# Mutating a minibinder against pyruvate synthase subunit porA

Target, pyruvate synthase subunit porA (possibly one domain of it): MRKQRTMDGNTAAAYISYAFTEVAAIYPITPSSTMAELVDEWSSAGKENLFGKKVKVVEMQSEAGAAGTVHGSLRAGALTSTYTASQGLLLMIPNMYKIAGELLPTVFHVSARTISAASLNIFGDHSDVMAARQTGFVMLAEGSVQEVMDLSAVAHLSTLKGRLPFINFLMALERATNFKKSKCSITQN

Starting binder: QRDPVDRYLRRLRRLRDDADNPEIAAFLSRLLRRIEDAEDEEGDDDDVFDNLPEIFLEDFVEQFADDDDPIIQRMVAALDTWLERQQ

Backbone model:
Amino acid sequence: MRKQRTMDGNTAAAYISYAFTEVAAIYPITPSSTMAELVDEWSSAGKENLFGKKVKVVEMQSEAGAAGTVHGSLRAGALTSTYTASQGLLLMIPNMYKIAGELLPTVFHVSARTISAASLNIFGDHSDVMAARQTGFVMLAEGSVQEVMDLSAVAHLSTLKGRLPFINFLMALERATNFKKSKCSITQN
Amino acid sequence: QRDPVDRYLRRLRRLRDDADNPEIAAFLSRLLRRIEDAEDEEGDDDDVFDNLPEIFLEDFVEQFADDDDPIIQRMVAALDTWLERQQ
């Protein structure tokens, strides 16, 4: 049997982000809560980040509250992350303008909504992300779980070098896991 | 079987080419070179992917070891410590 690795894109983003994060400011309401739940579970289990400490999880009562906490935590000098869906991202925009205008390094991990049959819903998802991009955040978009593993790490390193906040947007990842196993191994030549 | 690796590299190259910040573009160019060099040295793409976070971390430490930013210094120190523990 060939080596196969199957992983949810939300799990991959949360796994990488945990390593680079000191503080996670979250609003734990579905659908964005999969990544936030994983970070919370790993923190409660004592998983260590790159700094030898568990991630400090701060639960807020709204996406706007979580984004405001990210802003305050970044100003205090903590490596801070948050996790949301594209709909919740709109509530974060006022704080995202502040974060980008102050050149604070951070990564917002954003999952796409389930694609509906209506083209208007698809347009709404892109409009939400494009509106947030206008804040000055740099956007990365992933179309596979393997891309999430690598580009999430790139985001966390690039935000530090560039002093520009990033959106890590997880596109179409449930399709990669919904219909058949994806081969995660890579063959050269 | 090569599609996942090619897609990763293509997306990294697109990010580099689309970056408005020259320092981000230079970092991504160096990272792409490290990934390609690691593949040549090991000859097994599976090992490269399994160690891809280490490649990213090593590249960051090498490039930013002398950076003055306290946040970057803290990240470099953490990455050095983590990389040592992986021995």
């Amino acid at each position: 049997m060939r080596k196969q690795r199957t992983m949810d894109g939300n799990t991959a983003a949360a796994y990488i982000s945990y390593a680079f994060t000191e503080v996670a400011a979250i609003y734990p309401i579905t659908p964005s809560s999969t990544m936030a739940e994983l970070v919370d579970e790993w923190s409660s289990a004592g998983k260590e980040n790159l700094f030898g400490k568990k991630v400090k999880v701060v639960e807020m009562q709204s996406e706007a509250g979580a984004a405001g906490t990210v802003h305050g935590s970044l100003r205090a000098g903590a490596l801070t992350s948050t996790y949301t869906a594209s709909q919740g991202l709109l509530l974060m925009i006022p704080n995202m303008y502040k974060i980008a205008g102050e050149l604070l390094p951070t990564v917002f991990h954003v999952s796409a909504r389930t694609i509906s049959a209506a083209s208007l819903n698809i347009f709404g998802d892109h409009s939400d992300v494009m509106a947030a991009r206008q804040t000055g955040f740099v956007m990365l978009a992933e179309g596979s779980v393997q891309e999430v593993m690598d580009l999430s790490a790139v985001a966390h390193l690039s935000t530090l070098k560039g002093r520009l906040p990033f959106i890590n947007f997880l596109m179409a990842l449930e399709r990669a896991t919904n219909f058949k196993k994806s081969k995660c191994s890579i063959t050269q030549n | 079987q090569r599609d996942p690796v090619d897609r990763y590299l293509r997306r990294l190259r697109r990010l580099r080419d689309d970056a408005d910040n020259p320092e981000i573009a230079a970092f991504l160019s160096r990272l792409l070179r490290r990934i390609e060099d690691a593949e040549d040295e090991e000859g097994d793409d599976d090992d490269v992917f399994d160690n891809l976070p280490e490649i990213f971390l090593e590249d960051f430490v090498e490039q930013f070891a002398d950076d003055d930013d306290p946040i970057i210094q803290r990240m470099v120190a953490a990455l050095d410590t983590w990389l040592e523990r992986q021995q």

All structures and outcomes here are computed, not measured.

## Trial 1: position 81

The mutation is T to R at position 81, in helix 4, where the threonine has no lasting contact with the target. The variant likely binds on par with the baseline, the starting design, and is not kept.

R81 only grazes target L50 and F51, probably too lightly to matter.

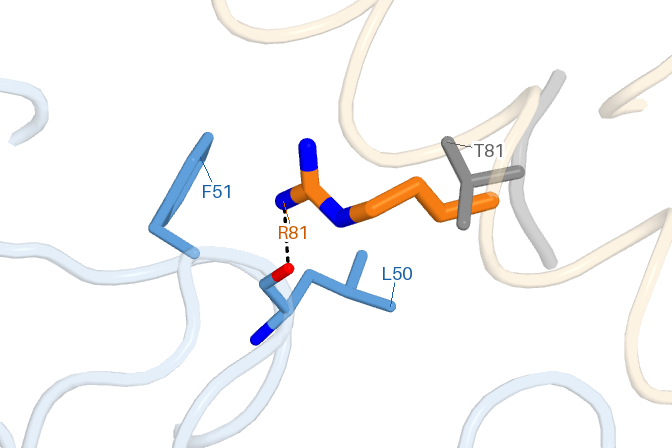
T to R at position 81 beside target L50 and F51, with the old side chain overlaid in gray, the new one in orange and target residues in blue. Dashes in these pictures mark polar contacts in a single prediction; the text counts only contacts that most of the models share.

## Trial 2: positions 45 and 79

Consider D to E at position 45 and L to M at position 79. Binder D45, in helix 3, has no stable contact, while binder L79, in helix 4, brushes target L50. Predicted affinity drops, and the baseline stands.

The variant cannot be placed reliably on the target, so contacts offer no explanation, and neither mutation can be singled out.

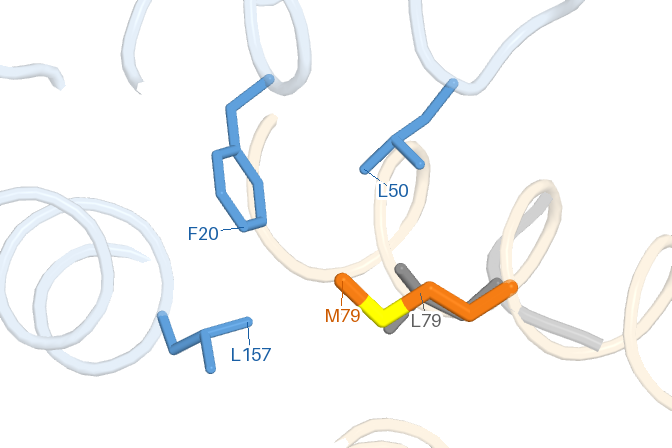
L to M at position 79, laid onto the earlier pose near target F20, L50 and L157.

## Trial 3: positions 1 and 45

The mutations are Q to D at position 1, the binder's N-terminus, and D to A at position 45. Neither original residue engages the target. Predicted binding is about unchanged, and the pair is set aside.

The replacements make no lasting contact either. The pose shifts, parting binder F60 from target L160 and binder I71 from target L79, at little apparent cost.

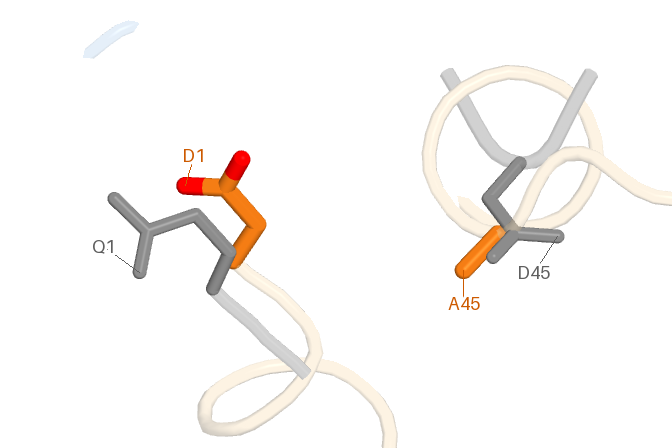
Q to D at position 1 and D to A at position 45, old binder overlaid, with no target residue near enough to draw.

## Trial 4: position 72

This trial makes I to M at position 72, where the helix 4 isoleucine rests against target L160. With methionine in place, the binder is predicted to roughly match the baseline, which stays.

M72 still meets L160, although the pose shifts. Either nonpolar side chain seems able to cover this leucine.

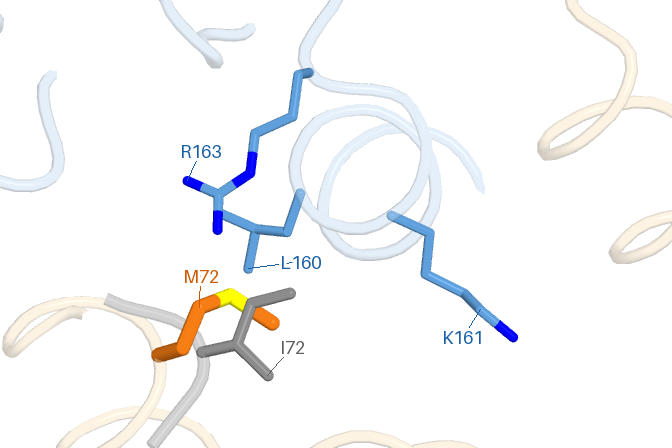
I to M at position 72, with target L160, K161 and R163.

## Trial 5: positions 11 and 53

The mutations are R to K at position 11 and P to L at position 53. R11, in helix 1, lies against target E147, forms a salt bridge with it and hydrogen-bonds to the backbone of target A141. P53, in helix 3, has no regular partner. After both changes, predicted affinity is higher, and this becomes the baseline.

K11 keeps both interactions with E147 but loses the backbone bond, while L53 reaches target I186. Helix 1 also gains contacts: binder R7 pairs with E147, and binder L12 and L15 meet target V154 and F166. Leucine plausibly helps by adding nonpolar contact and suiting a helix better than proline, but the mutations are not tested separately.

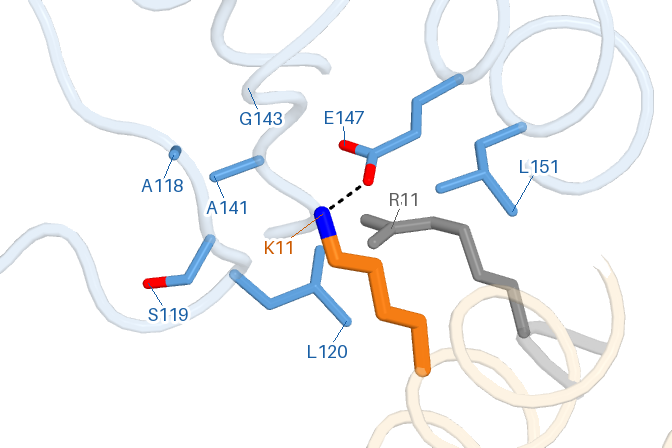
R to K at position 11, with target residues including A141, E147 and L151.

## Trial 6: positions 24 and 71

Here the model carries I to L at position 24 and I to Q at position 71. I24, in helix 2, contacts target G162, L164 and F166, and I71, in helix 4, contacts target L79. The pair appears to enhance predicted binding and is carried forward.

L24 now sits against target S158. Q71 retains L79, adds target L160 and hydrogen-bonds to the backbone of target G77, while binder I72 gains target K161. Glutamine may suit this spot because its methylenes can cover leucines while its amide satisfies a backbone group, though position 24 may also contribute.

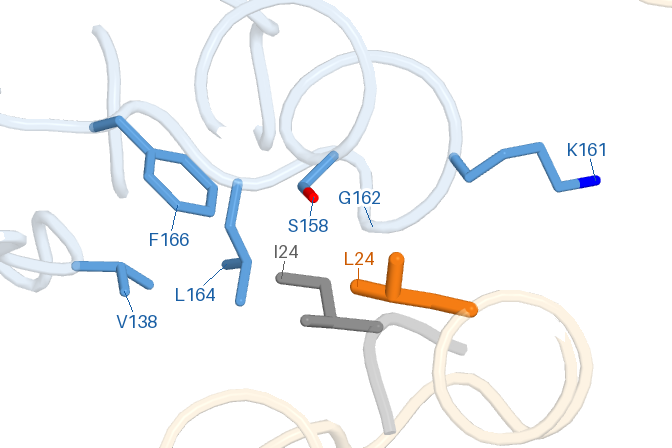
I to L at position 24, with target residues including S158, G162, L164 and F166.

## Trial 7: positions 69 and 82

The mutations are D to E at position 69 and W to I at position 82. D69, in a loop, forms a salt bridge with target R163. W82, in helix 4, lies against target L50, C184, S185 and I186 and hydrogen-bonds to the backbone of the last two. The variant likely binds far more weakly than the baseline and is dropped.

E69 preserves the salt bridge, but I82 touches only L50. Other contacts rearrange: binder D18 gains a salt bridge with target R133, while binder D67 loses one with target K161 and Q71 loses its backbone bond. Suspicion falls on position 82, though this pair alone cannot settle it.

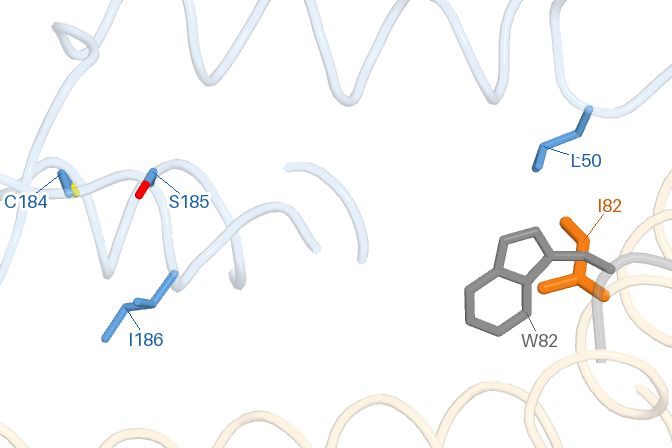
W to I at position 82, with target L50, C184, S185 and I186.

## Trial 8: positions 23 and 54

Consider E to V at position 23 and E to Y at position 54. E23, in helix 2, leans on target K161 and forms a salt bridge with it; E54, in helix 3, has no consistent contact. Predicted affinity is lowered, so neither is kept.

V23 still touches K161 but cannot pair with its charge, and Y54 finds no partner. Binder D67 also loses its salt bridge to K161, and W82 its bond to target S185. Leaving the lysine with fewer acidic partners may be the cost, but position 54 cannot be excluded.

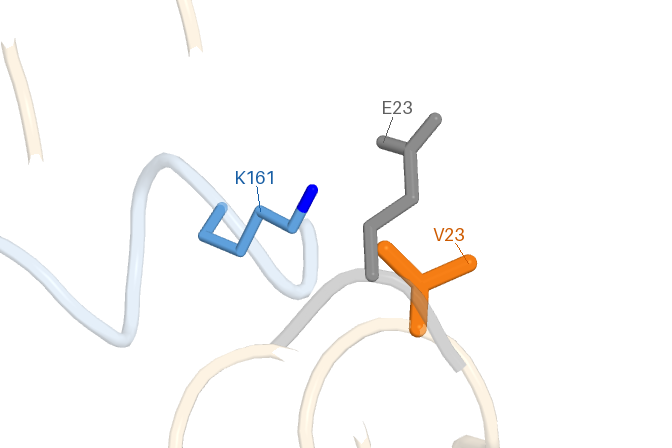
E to V at position 23 beside target K161, with the old binder overlaid.

## Trial 9: position 82

This trial makes W to I at position 82 alone, replacing the tryptophan that spans target L50 and C184 to I186. Predicted binding is sharply reduced, and the baseline keeps W82.

No trustworthy pose emerges, but the mutation is evidently enough to cause a large loss without the change at position 69. Isoleucine has neither tryptophan's broad ring nor its hydrogen-bonding NH, so being nonpolar is probably not sufficient here.

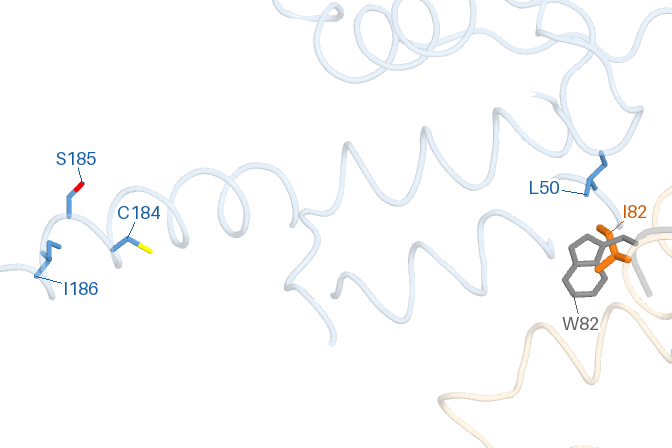
W to I at position 82 alone, with target L50, C184, S185 and I186.

## Trial 10: position 64

The mutation is F to N at position 64, where the helix 3 phenylalanine lies against target K161. With asparagine in place, the binder is predicted to outperform the baseline and replaces it.

N64 keeps the contact and adds a hydrogen bond to K161. Binder F27 also gains contact with that lysine as I72 loses it. An amide oxygen likely suits the charged tip better than a phenyl ring does, and this time the gain belongs to a single mutation.

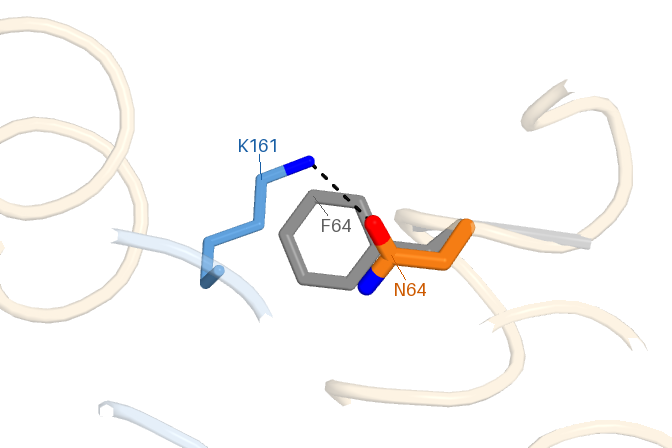
F to N at position 64, with target K161.

## Trial 11: positions 31 and 46

The mutations are L to K at position 31 and D to G at position 46. L31, in helix 2, just reaches target V154, and the backbone of D46, in helix 3, hydrogen-bonds to target R2. Afterwards, predicted affinity is lower, and both are discarded.

Neither new residue holds a contact. Binder F56 and M75 gain target L157, but F56 loses target D150 and binder N21 loses target G162. A charge near a nonpolar patch, or a flexible glycine in a helix, could be responsible.

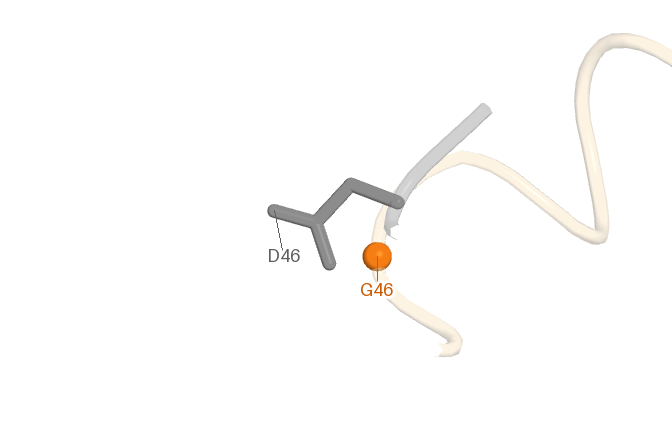
D to G at position 46, old binder overlaid, with no target residue near enough to draw.

## Trial 12: position 7

The model now carries R to V at position 7, in helix 1, where arginine forms a salt bridge with target E147. This appears to leave predicted binding about the same, and R7 stays.

V7 touches E147 without pairing with its charge. The bridge seems dispensable, perhaps because binder K11 already serves that glutamate.

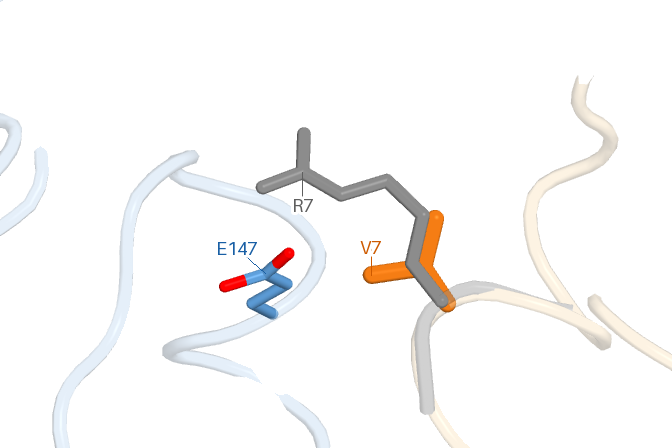
R to V at position 7, with target E147.

## Trial 13: positions 46 and 78

The mutations are D to P at position 46, the residue bonded to target R2, and A to S at position 78, in helix 4, where alanine nestles against target L50 and F51. The variant likely binds about as well as the baseline and is not adopted.

S78 keeps both neighbors and adds a hydrogen bond to the L50 backbone, while P46 loses the bond to R2. These effects may cancel, or both may be small. Either way, losing the R2 bond is unlikely to explain trial 11 by itself.

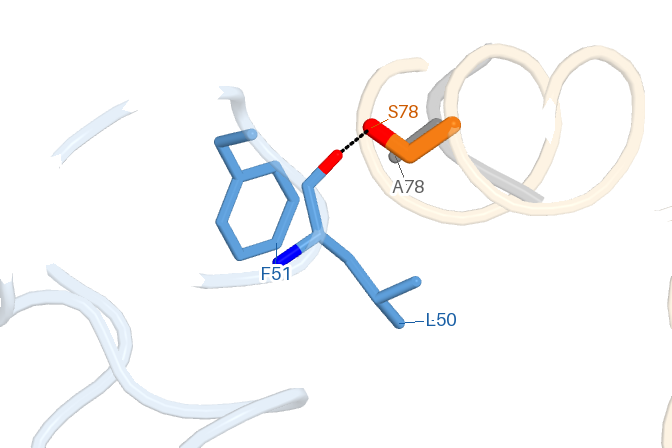
A to S at position 78, with target L50 and F51.

## Trial 14: positions 8 and 59

Consider Y to F at position 8 and D to T at position 59. Y8, in helix 1, contacts target E147, D150 and L151 and hydrogen-bonds to D150. D59, in helix 3, has no persistent contact. Predicted affinity rises, making this the baseline.

F8 keeps D150 and L151 but gives up E147 and the hydrogen bond; T59 remains unengaged. Binder F56 gains target A153 and Q71 settles against target G77, while binder L12 and I72 lose target L151 and L160. These exchanges do not clearly explain the gain, though the tyrosine hydroxyl seems unnecessary.

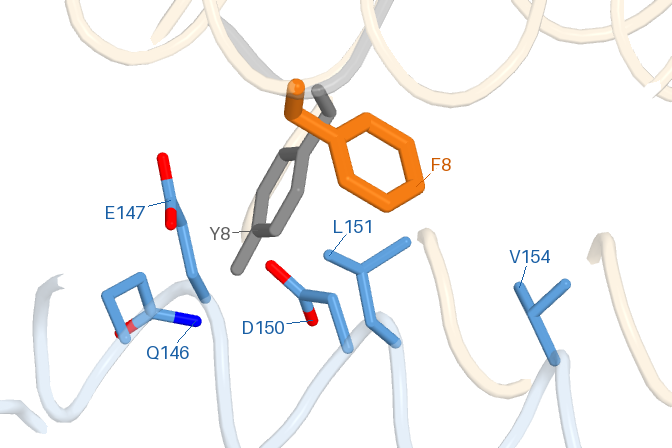
Y to F at position 8, with target residues including E147, D150 and L151.

## Trial 15: positions 54 and 60

The mutations, both in helix 3, are E to K at position 54, which lacks a regular partner, and F to Y at position 60, whose ring covers target L157 and L160. Predicted binding is reduced, and the baseline holds.

Y60 keeps both leucines, and K54 stays unengaged. Binder Q71 gains a hydrogen bond to target R163 but no longer rests against target G77, and W82 loses its bond to target S185. A hydroxyl may be unwelcome beside the leucines. However, both variants that replace E54 fare worse, so that glutamate could matter indirectly.

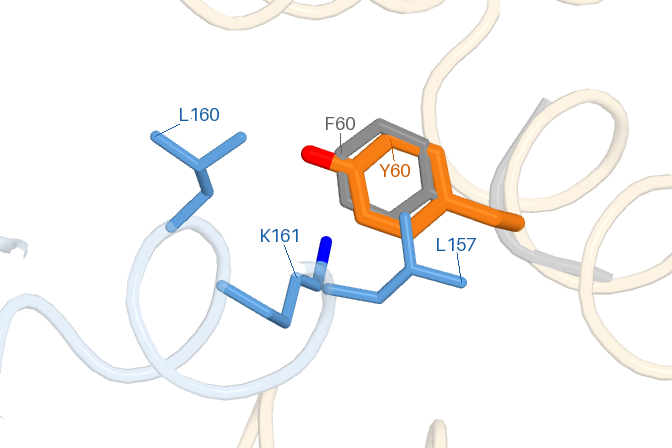
F to Y at position 60, with target L157, L160 and K161.

## Trial 16: positions 12 and 50

The mutations are L to V at position 12 and D to G at position 50. L12, in helix 1, contacts target V154, and binder D50, in helix 3, skims target S182. With both in place, the binder is predicted to roughly match the baseline, which is retained.

V12 only brushes target L151, and G50 lightly touches target K183 and C184. Binder F8 takes over V154, perhaps compensating for the shorter valine, while binder L15 loses target L140 and W82 loses its bond to S185.

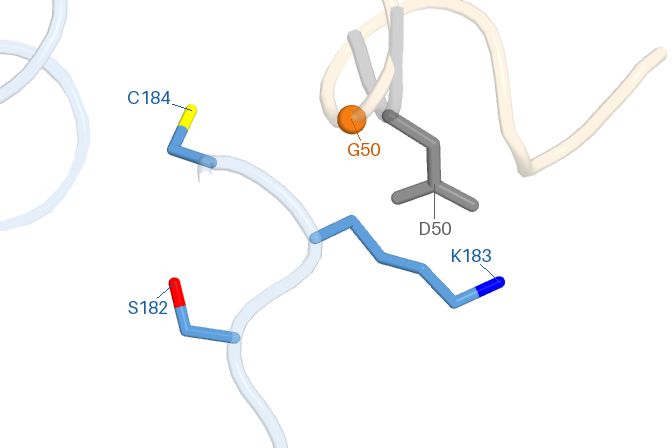
D to G at position 50, with target S182, K183 and C184.

## The resulting design

The best design is the trial 14 variant, predicted to bind far better than the start, with a confidently modeled interface. It carries forward the mutations of trials 5, 6, 10 and 14: F8, K11, L24, L53, T59, N64 and Q71.

Its sequence: QRDPVDRFLRKLRRLRDDADNPELAAFLSRLLRRIEDAEDEEGDDDDVFDNLLEIFLETFVEQNADDDDPQIQRMVAALDTWLERQQ

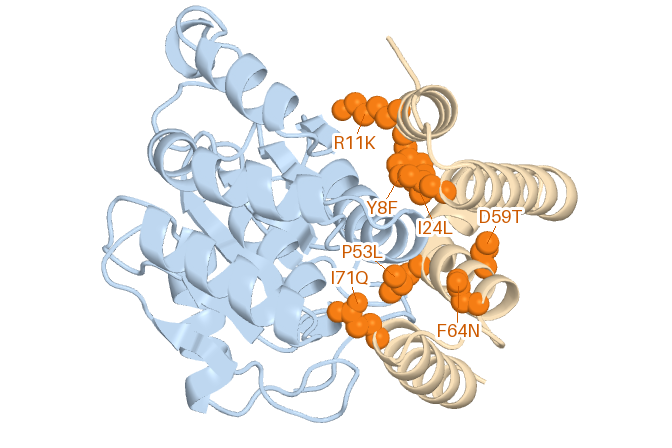
The whole final complex, with the target in pale blue, the binder in pale orange and side chains that differ from the start as orange spheres.

## What this target wants

The predictions favor a large aromatic hydrogen-bond donor at binder position 82, where tryptophan covers target L50 and C184 to I186 and bonds to the backbone. They also favor a nonpolar center, though much of it is untested individually. Binder F56, L57, F60 and M75 cover target F20, F51, V154, L157 and L160, with F8, L12, L15, L24, F27 and L53 extending the contact. At position 78, alanine and serine both appear to fit.

Around that center, the predictions favor polar partners: an amide at position 64 for target K161, an amide at 71 for the target G77 backbone, and a positive charge at 11 for target E147. In the final model, K11 also bonds to the target A141 backbone, and binder R74 pairs with target E22. Extra polar bonds do not always pay, as positions 7, 8 and 78 suggest.

The clearest thing to avoid is shrinking W82 to isoleucine. The predictions also count against V23, K31, E45, G46, Y60, M79 and replacing E54 in the binder, but each was tried only within a pair, so those cautions are less certain.